# Variants of a minibinder against a phage integrase SAM-like domain

The target was a phage integrase SAM-like domain-containing protein from Bacteroides.

Target sequence: MKQKLLLEMLSSTILELRANGQWGTAHVYRSARNSFSAFNDDKDIPFCKLNPNLLKRFEIYLRQRRCSWNTVSTYMKVLRAVYNRAVDNGYALYIPRLFRHVHTSVCADQRRSLDASDIGNFYR

Starting binder sequence: NEELDELDDAIFDILLQQFLAEFDEQGGSDGDEAEKAFEEAFEGLMDYIDELEEMLEEAAEAAQ

In silico complex, binder last:
């Protein structure tokens, strides 16, 4: 299995989107990449190191920076798309339910309800 | 409410795709100023979608 890095693949995807004239989408991908890079001290990470706990910490980081839930979901969709593409291309192994604890879609329950236990976990 | 969640996702996808298409039509570009302009417009869109979804939730609750 080829070793591929998350930020590296995000960057190559951004170039592809720009070449296709999809400038707005490329900006969204770049924003997600920059946010994850800042979260991870400007260090890349191989896909095999992705796990639900890491993604939850990234979600918490984004909320601490006052990103709206819609923005969080957008960034998580970007990460999921790149991850799925990496799996499809044989660059990464499938990780069951990798995004199970983070917001990857816009829905009423995700937007409206952080219960007390979610709030407590948020401060960890 | 699963039907409401599906509607919220559909609204989000439609509005985001329209926004991206309009942004690209205006000659989309690269650079720090273009990125700042995009981020400002994008956050405005996210706020607008949030307001629409809240109105749909309030309407659904009123209909119960």
């Amino acid at each position: 299995m080829k070793q591929k890095l998350l930020l590296e693949m995000l960057s190559s995807t951004i170039l592809e989107l720009r070449a296709n004239g999809q400038w707005g989408t490329a900006h969204v991908y770049r924003s997600a990449r920059n946010s994850f890079s800042a979260f991870n001290d400007d260090k890349d990470i191989p896909f095999c190191k992705l796990n639900p706990n890491l993604l939850k910490r990234f979600e918490i980081y984004l909320r601490q920076r006052r990103c709206s839930w819609n923005t969080v979901s957008t960034y998580m969709k970007v990460l999921r798309a790149v991850y799925n593409r990496a799996v499809d291309n044989g660059y990464a192994l499938y990780i069951p339910r990798l995004f199970r604890h983070v917001h990857t879609s816009v829905c009423a329950d995700q937007r409206r309800s952080l219960d007390a236990s979610d709030i407590g976990n948020f401060y960890r | 409410n699963e039907e409401l969640d599906e509607l919220d996702d559909a609204i989000f996808d439609i509005l985001l795709q329209q926004f991206l298409a309009e942004f690209d039509e205006q000659g989309g570009s690269d650079g720090d100023e273009a990125e700042k302009a995009f981020e400002e417009a994008f956050e405005g869109l996210m706020d607008y979608i949030d307001e629409l979804e809240e109105m749909l939730e309030e309407a659904a609750e009123a209909a119960q």

All structures and binding outcomes described here were predicted by computation, and none was measured in an assay.

## Helix 2 beside target N70 and T71

The first mutant, D50Q in the binder's helix 2, was predicted to leave binding unchanged. Aspartate had only grazed target N70 and R111, and glutamine stayed similarly loose beside target S68 and N70, so the charge probably mattered little. The starting design was retained.

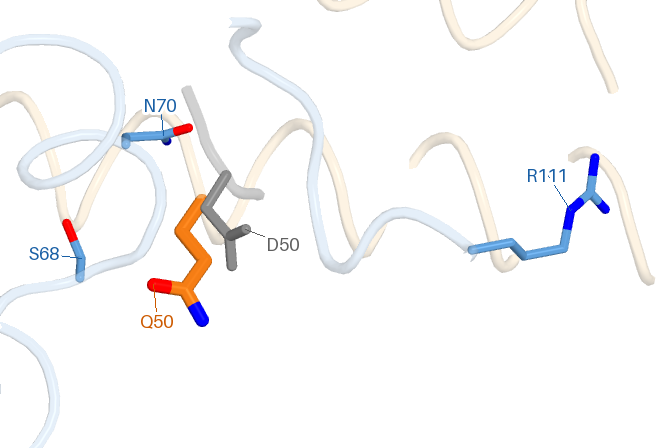
D50Q beside target S68, N70 and R111, with the old side chain gray, the new one orange and target residues blue. Dashes in these pictures mark polar contacts in a single prediction; a bond that most other predictions lack is treated as absent in the text.

F42W also made no appreciable difference to predicted binding and was dropped. Phenylalanine had rested against target V28, T71 and T74. The larger tryptophan kept target T74 and hydrogen-bonded to T71, but the binder shifted and its F23 left target W23 and H27. Gains and losses may have cancelled.

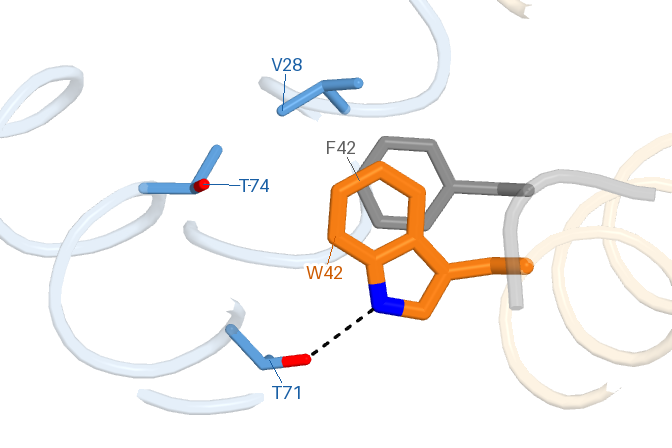
F42W with target V28, T71 and T74.

## The two ends of helix 1

D24F was expected to hurt binding. Aspartate had lain against target Q22 and hydrogen-bonded to the backbone of W23 and G24. Phenylalanine cannot make those bonds, a plausible but uncertain explanation because the mutant could not be placed reliably.

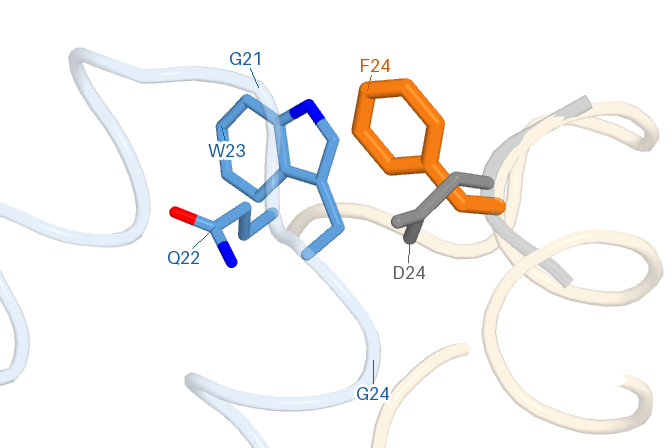
D24F superimposed on the earlier design's pose, with target G21, Q22, W23 and G24.

Combining D5E with E53Q left predicted binding about level. Binder E5 still touched target C107, without aspartate's close approach to the negative D109. Binder Q53 exchanged a salt bridge with target R111 for a hydrogen bond to N70. Neither change was kept at this step.

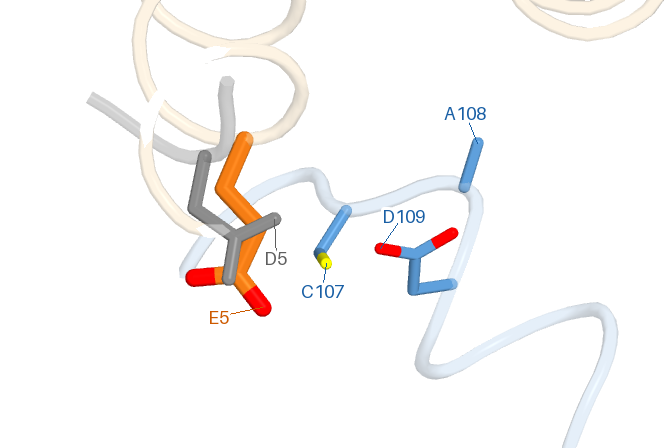
D5E near target C107, A108 and D109.

## Polar contacts around target H27 and K77

E35Q was predicted to improve binding and became the best design so far. Glutamate had formed a salt bridge with target R30. Glutamine still leaned on that arginine, while hydrogen-bonding to target S31 and to the side chain and backbone of H27. An amide both donates and accepts hydrogen bonds, which probably suited this patch. Binder D32 also paired with target R30, and binder E39 bonded to target S31.

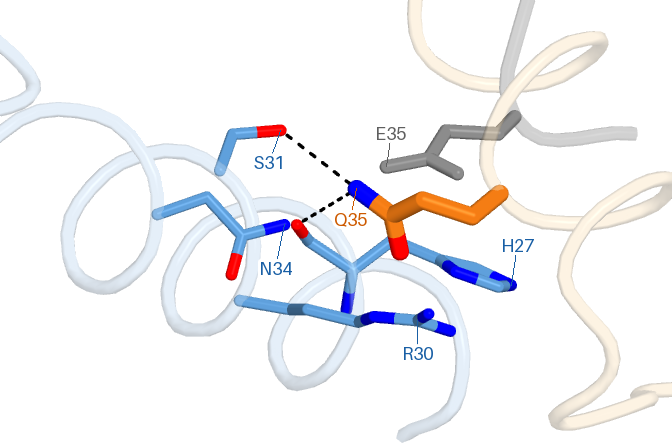
E35Q among target H27, R30, S31 and N34.

A mutant adding D9W and D50A was predicted to impair binding. Both positions made only glancing contact before and after, so tryptophan's large ring found little to cover. Binder F42 also lost target V28, but neither change could be blamed separately.

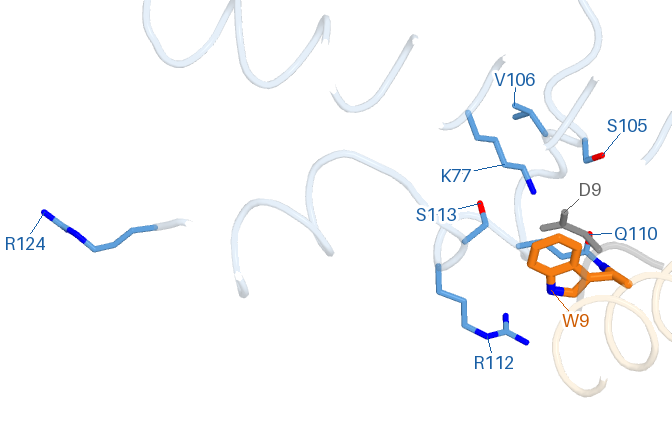
D9W with nearby target residues including K77, S105 and V106.

D9E together with E53Q was expected to help binding, and both entered the best design so far. One carbon longer than aspartate, binder E9 reached target K77 for a salt bridge, touched V106 and bonded to its backbone. Binder Q53 hydrogen-bonded to target N70 and met A108, while binder D8 gained contact with target C107 and A108. The credit belonged to the pair.

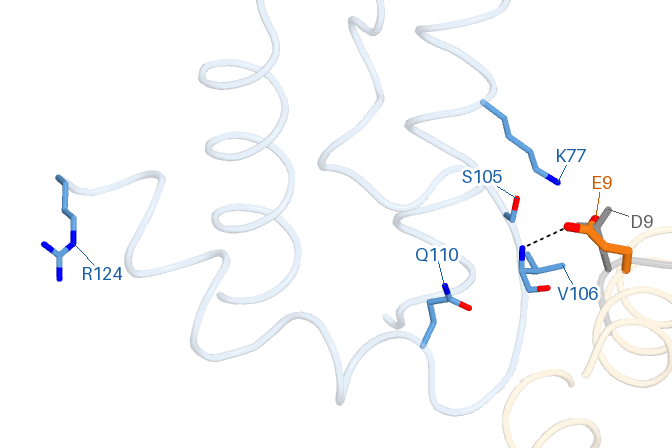
D9E with target K77, S105 and V106 among its neighbours.

## The loop and helix 2

G28L with Q35W was predicted to impair binding severely, and no dependable pose emerged. Tryptophan probably could not reproduce glutamine's bonds to target H27 and S31. Leucine might also have disturbed the loop near target W23, but the effects could not be separated.

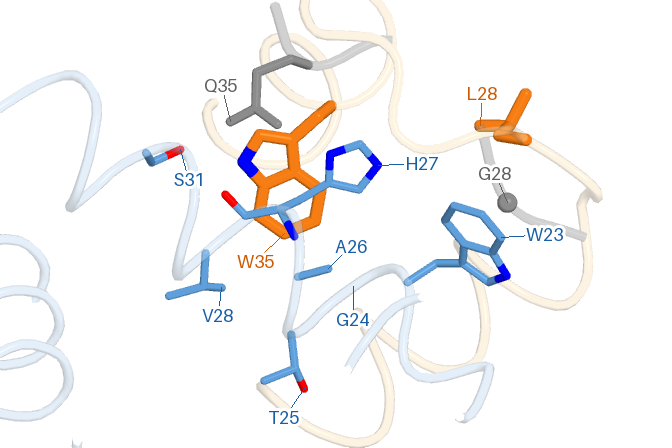
G28L and Q35W overlaid on the earlier design's pose, near target W23, H27 and S31.

S29D plus D50E was expected neither to help nor to hurt, and was set aside. Binder position 29 lost its backbone hydrogen bond to target H27, position 50 remained peripheral, and binder F12 gained target N70. That loop bond appeared dispensable in this combination.

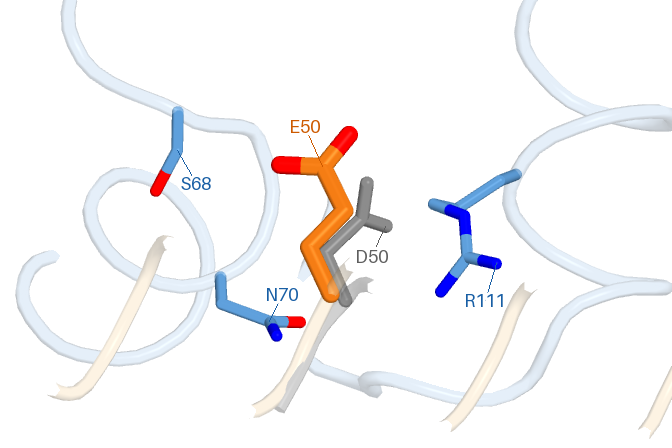
D50E beside target S68, N70 and R111.

Q35Y alone was expected to hurt binding greatly. The mutant's placement was uncertain, but the result suggested that a bulky ring was a poor substitute for the amide bridging target H27 and S31.

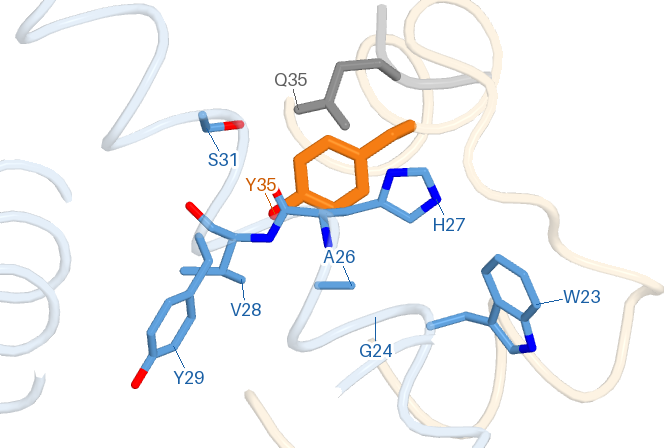
Q35Y placed on the earlier design's pose, with target residues including H27, V28 and S31.

Q35Y paired with D47Q was predicted to impair binding too, though by a smaller margin. Here tyrosine lay against target H27, R30 and S31 and bonded to S31 and N34, but lacked glutamine's bonds to target H27, which may have been the costly loss. Binder position 47 went from brushing target S68 to no lasting contact, leaving the milder penalty unexplained.

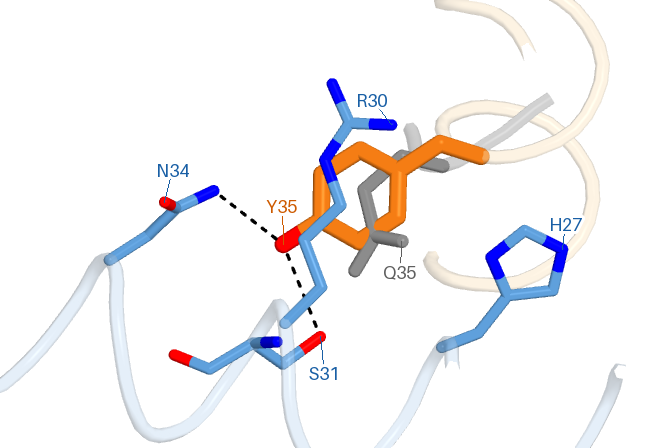
Q35Y among target H27, R30, S31 and N34.

## Nonpolar side chains facing target G24 and T71

L20S was predicted to impair binding sharply. Both side chains touched target G24, although binder Q53 lost its bond to target N70. Glycine leaves an exposed patch on a helix, and leucine presumably buried it better than small, polar serine. The contacts alone did not explain so large a drop.

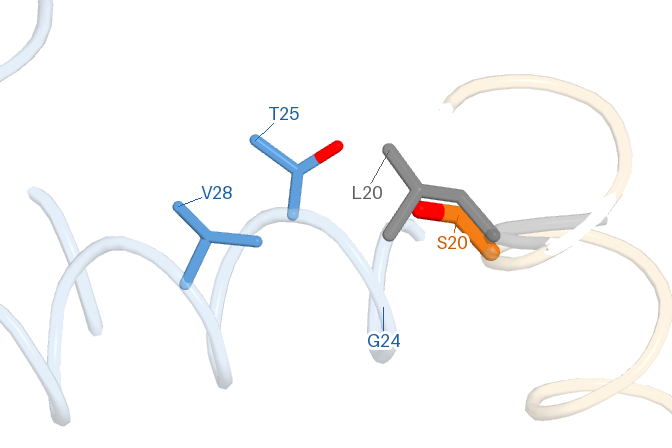
L20S opposite target G24, T25 and V28.

With L20Y and D50S, predicted binding held steady, and neither was adopted. Tyrosine spread across target G24, T25 and V28, while binder S50 hydrogen-bonded to target N70. Read alongside L20S, this suggested that position 20 needed nonpolar bulk but tolerated different shapes.

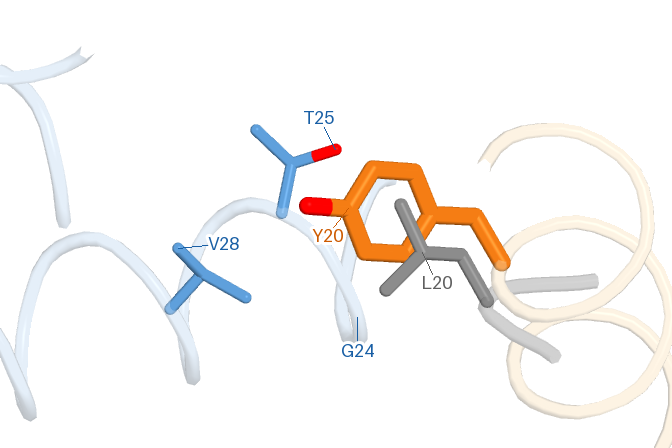
L20Y opposite target G24, T25 and V28.

The mutant carrying M46H and E54Q was expected to hurt binding badly. Histidine kept methionine's contacts with target N70 and T71 and added hydrogen bonds to T71, while position 54 lost a faint contact with target A108. However, the binder moved, and its D8 left target C107 and A108. A rigid ring may have fitted less well than flexible methionine, though neither change was tested alone.

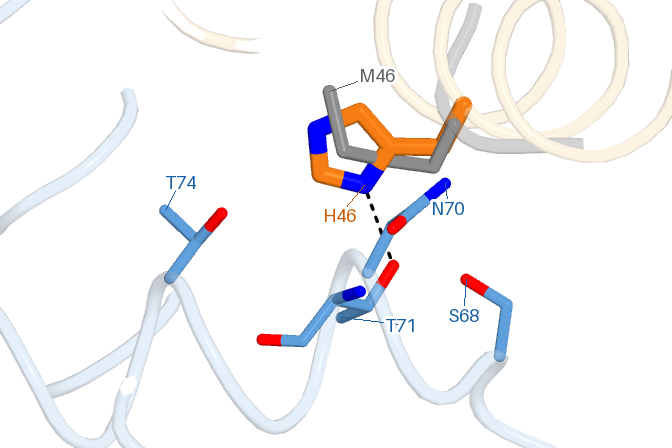
M46H with target S68, N70, T71 and T74.

## Around target W23, V106 and V28

G28P was predicted to improve binding and joined the best design so far. Glycine had scarcely reached target W23, whereas proline sat against it. Binder D30 also met that tryptophan, and binder S29 added a hydrogen bond to target H27. Proline supplies nonpolar surface and restricts the backbone, and either property could have helped.

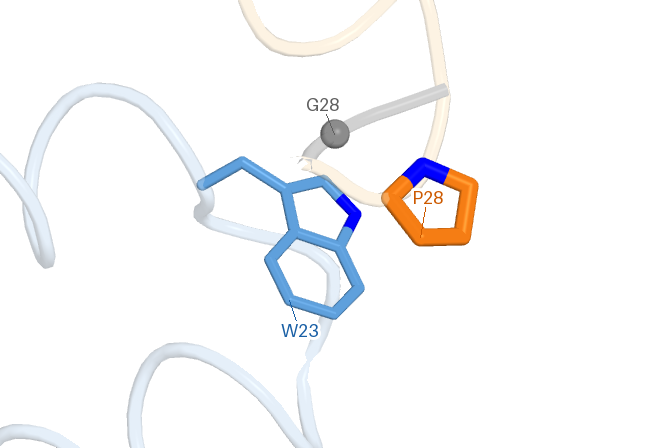
G28P next to target W23.

E9Y was predicted to be roughly neutral and was not kept. Tyrosine gave up glutamate's links to target K77 and V106 and settled against S105, while binder F23 gained target W23, G24 and H27. Either the new packing compensated or the salt bridge was worth less than it looked.

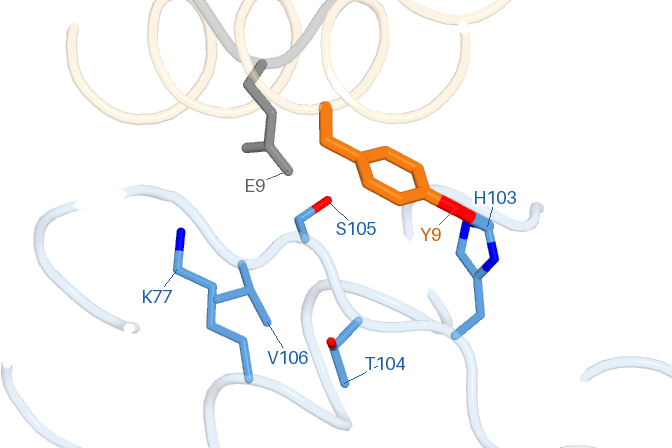
E9Y near target K77, H103, T104, S105 and V106.

F38S was expected to hurt binding substantially. Phenylalanine had covered target G24, H27 and V28, but serine reached only H27. Removing the ring probably left a gap, for which new contacts from binder F23 and F42 did not make up.

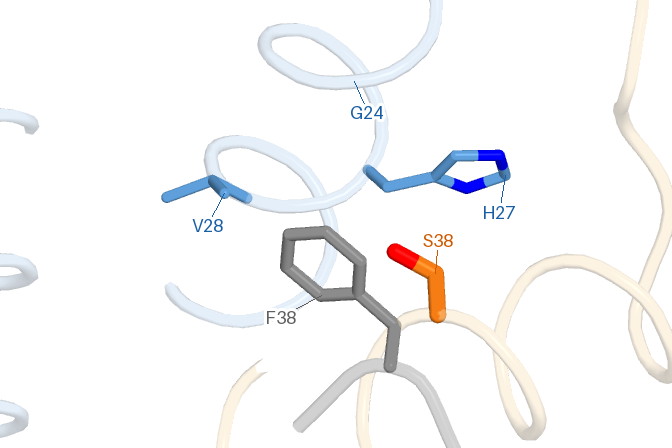
F38S facing target G24, H27 and V28.

## The edge near target A108 and R111

D5E with E54S was predicted to improve binding, and both changes were carried forward. Binder position 5 lost its salt bridge to target R111 and position 54 lost its packing against target Q110, each keeping only a light touch on the target. Farther away, binder F23 gained target W23, G24 and H27. The local contacts did not explain the benefit.

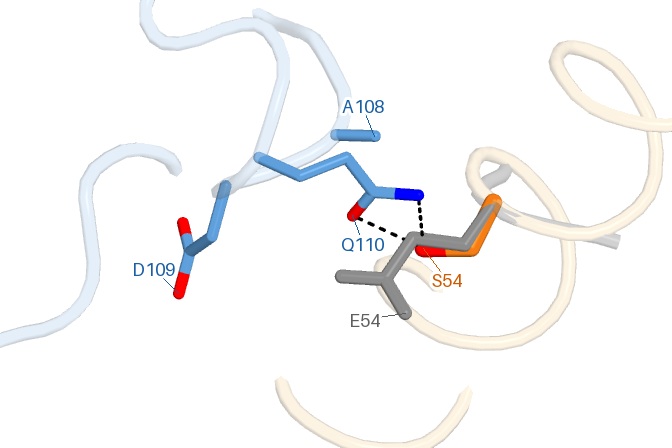
E54S beside target A108, D109 and Q110.

## The whole interface

The best design overall carried D5E, D9E, G28P, E35Q, E53Q and E54S. It was predicted to bind far better than the start, with a confidently modelled interface.

Final binder sequence: NEELEELDEAIFDILLQQFLAEFDEQGPSDGDEAQKAFEEAFEGLMDYIDELQSMLEEAAEAAQ

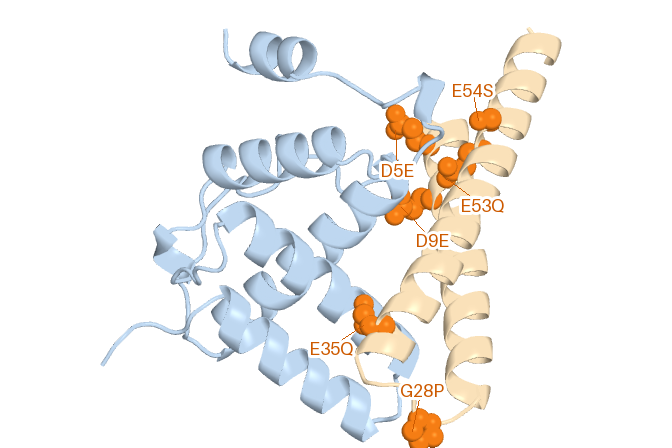
The final complex, with the target pale blue, the binder pale orange and side chains that differ from the start as orange spheres.

The predictions favored nonpolar cover for the target helix from W23 to V28, supplied by binder L20, F23, F38 and F42, with proline at loop position 28 against target W23. Beside target N70, they favored keeping binder M46.

Around this core, they favored well-matched polar groups: binder D24 for the backbone of target W23 and G24, and binder Q35 for target H27 and S31. Binder E9 and Q53, reaching target K77 and N70 respectively, were favored as a pair, as were binder E5 and S54. Position 50 tolerated several polar side chains, and position 9 also accepted tyrosine.

The predictions argued against serine at binder positions 20 and 38, aromatic rings at 24 and 35, and the pairs M46H with E54Q and D9W with D50A. Extra hydrogen bonds or salt bridges did not by themselves ensure better predicted binding.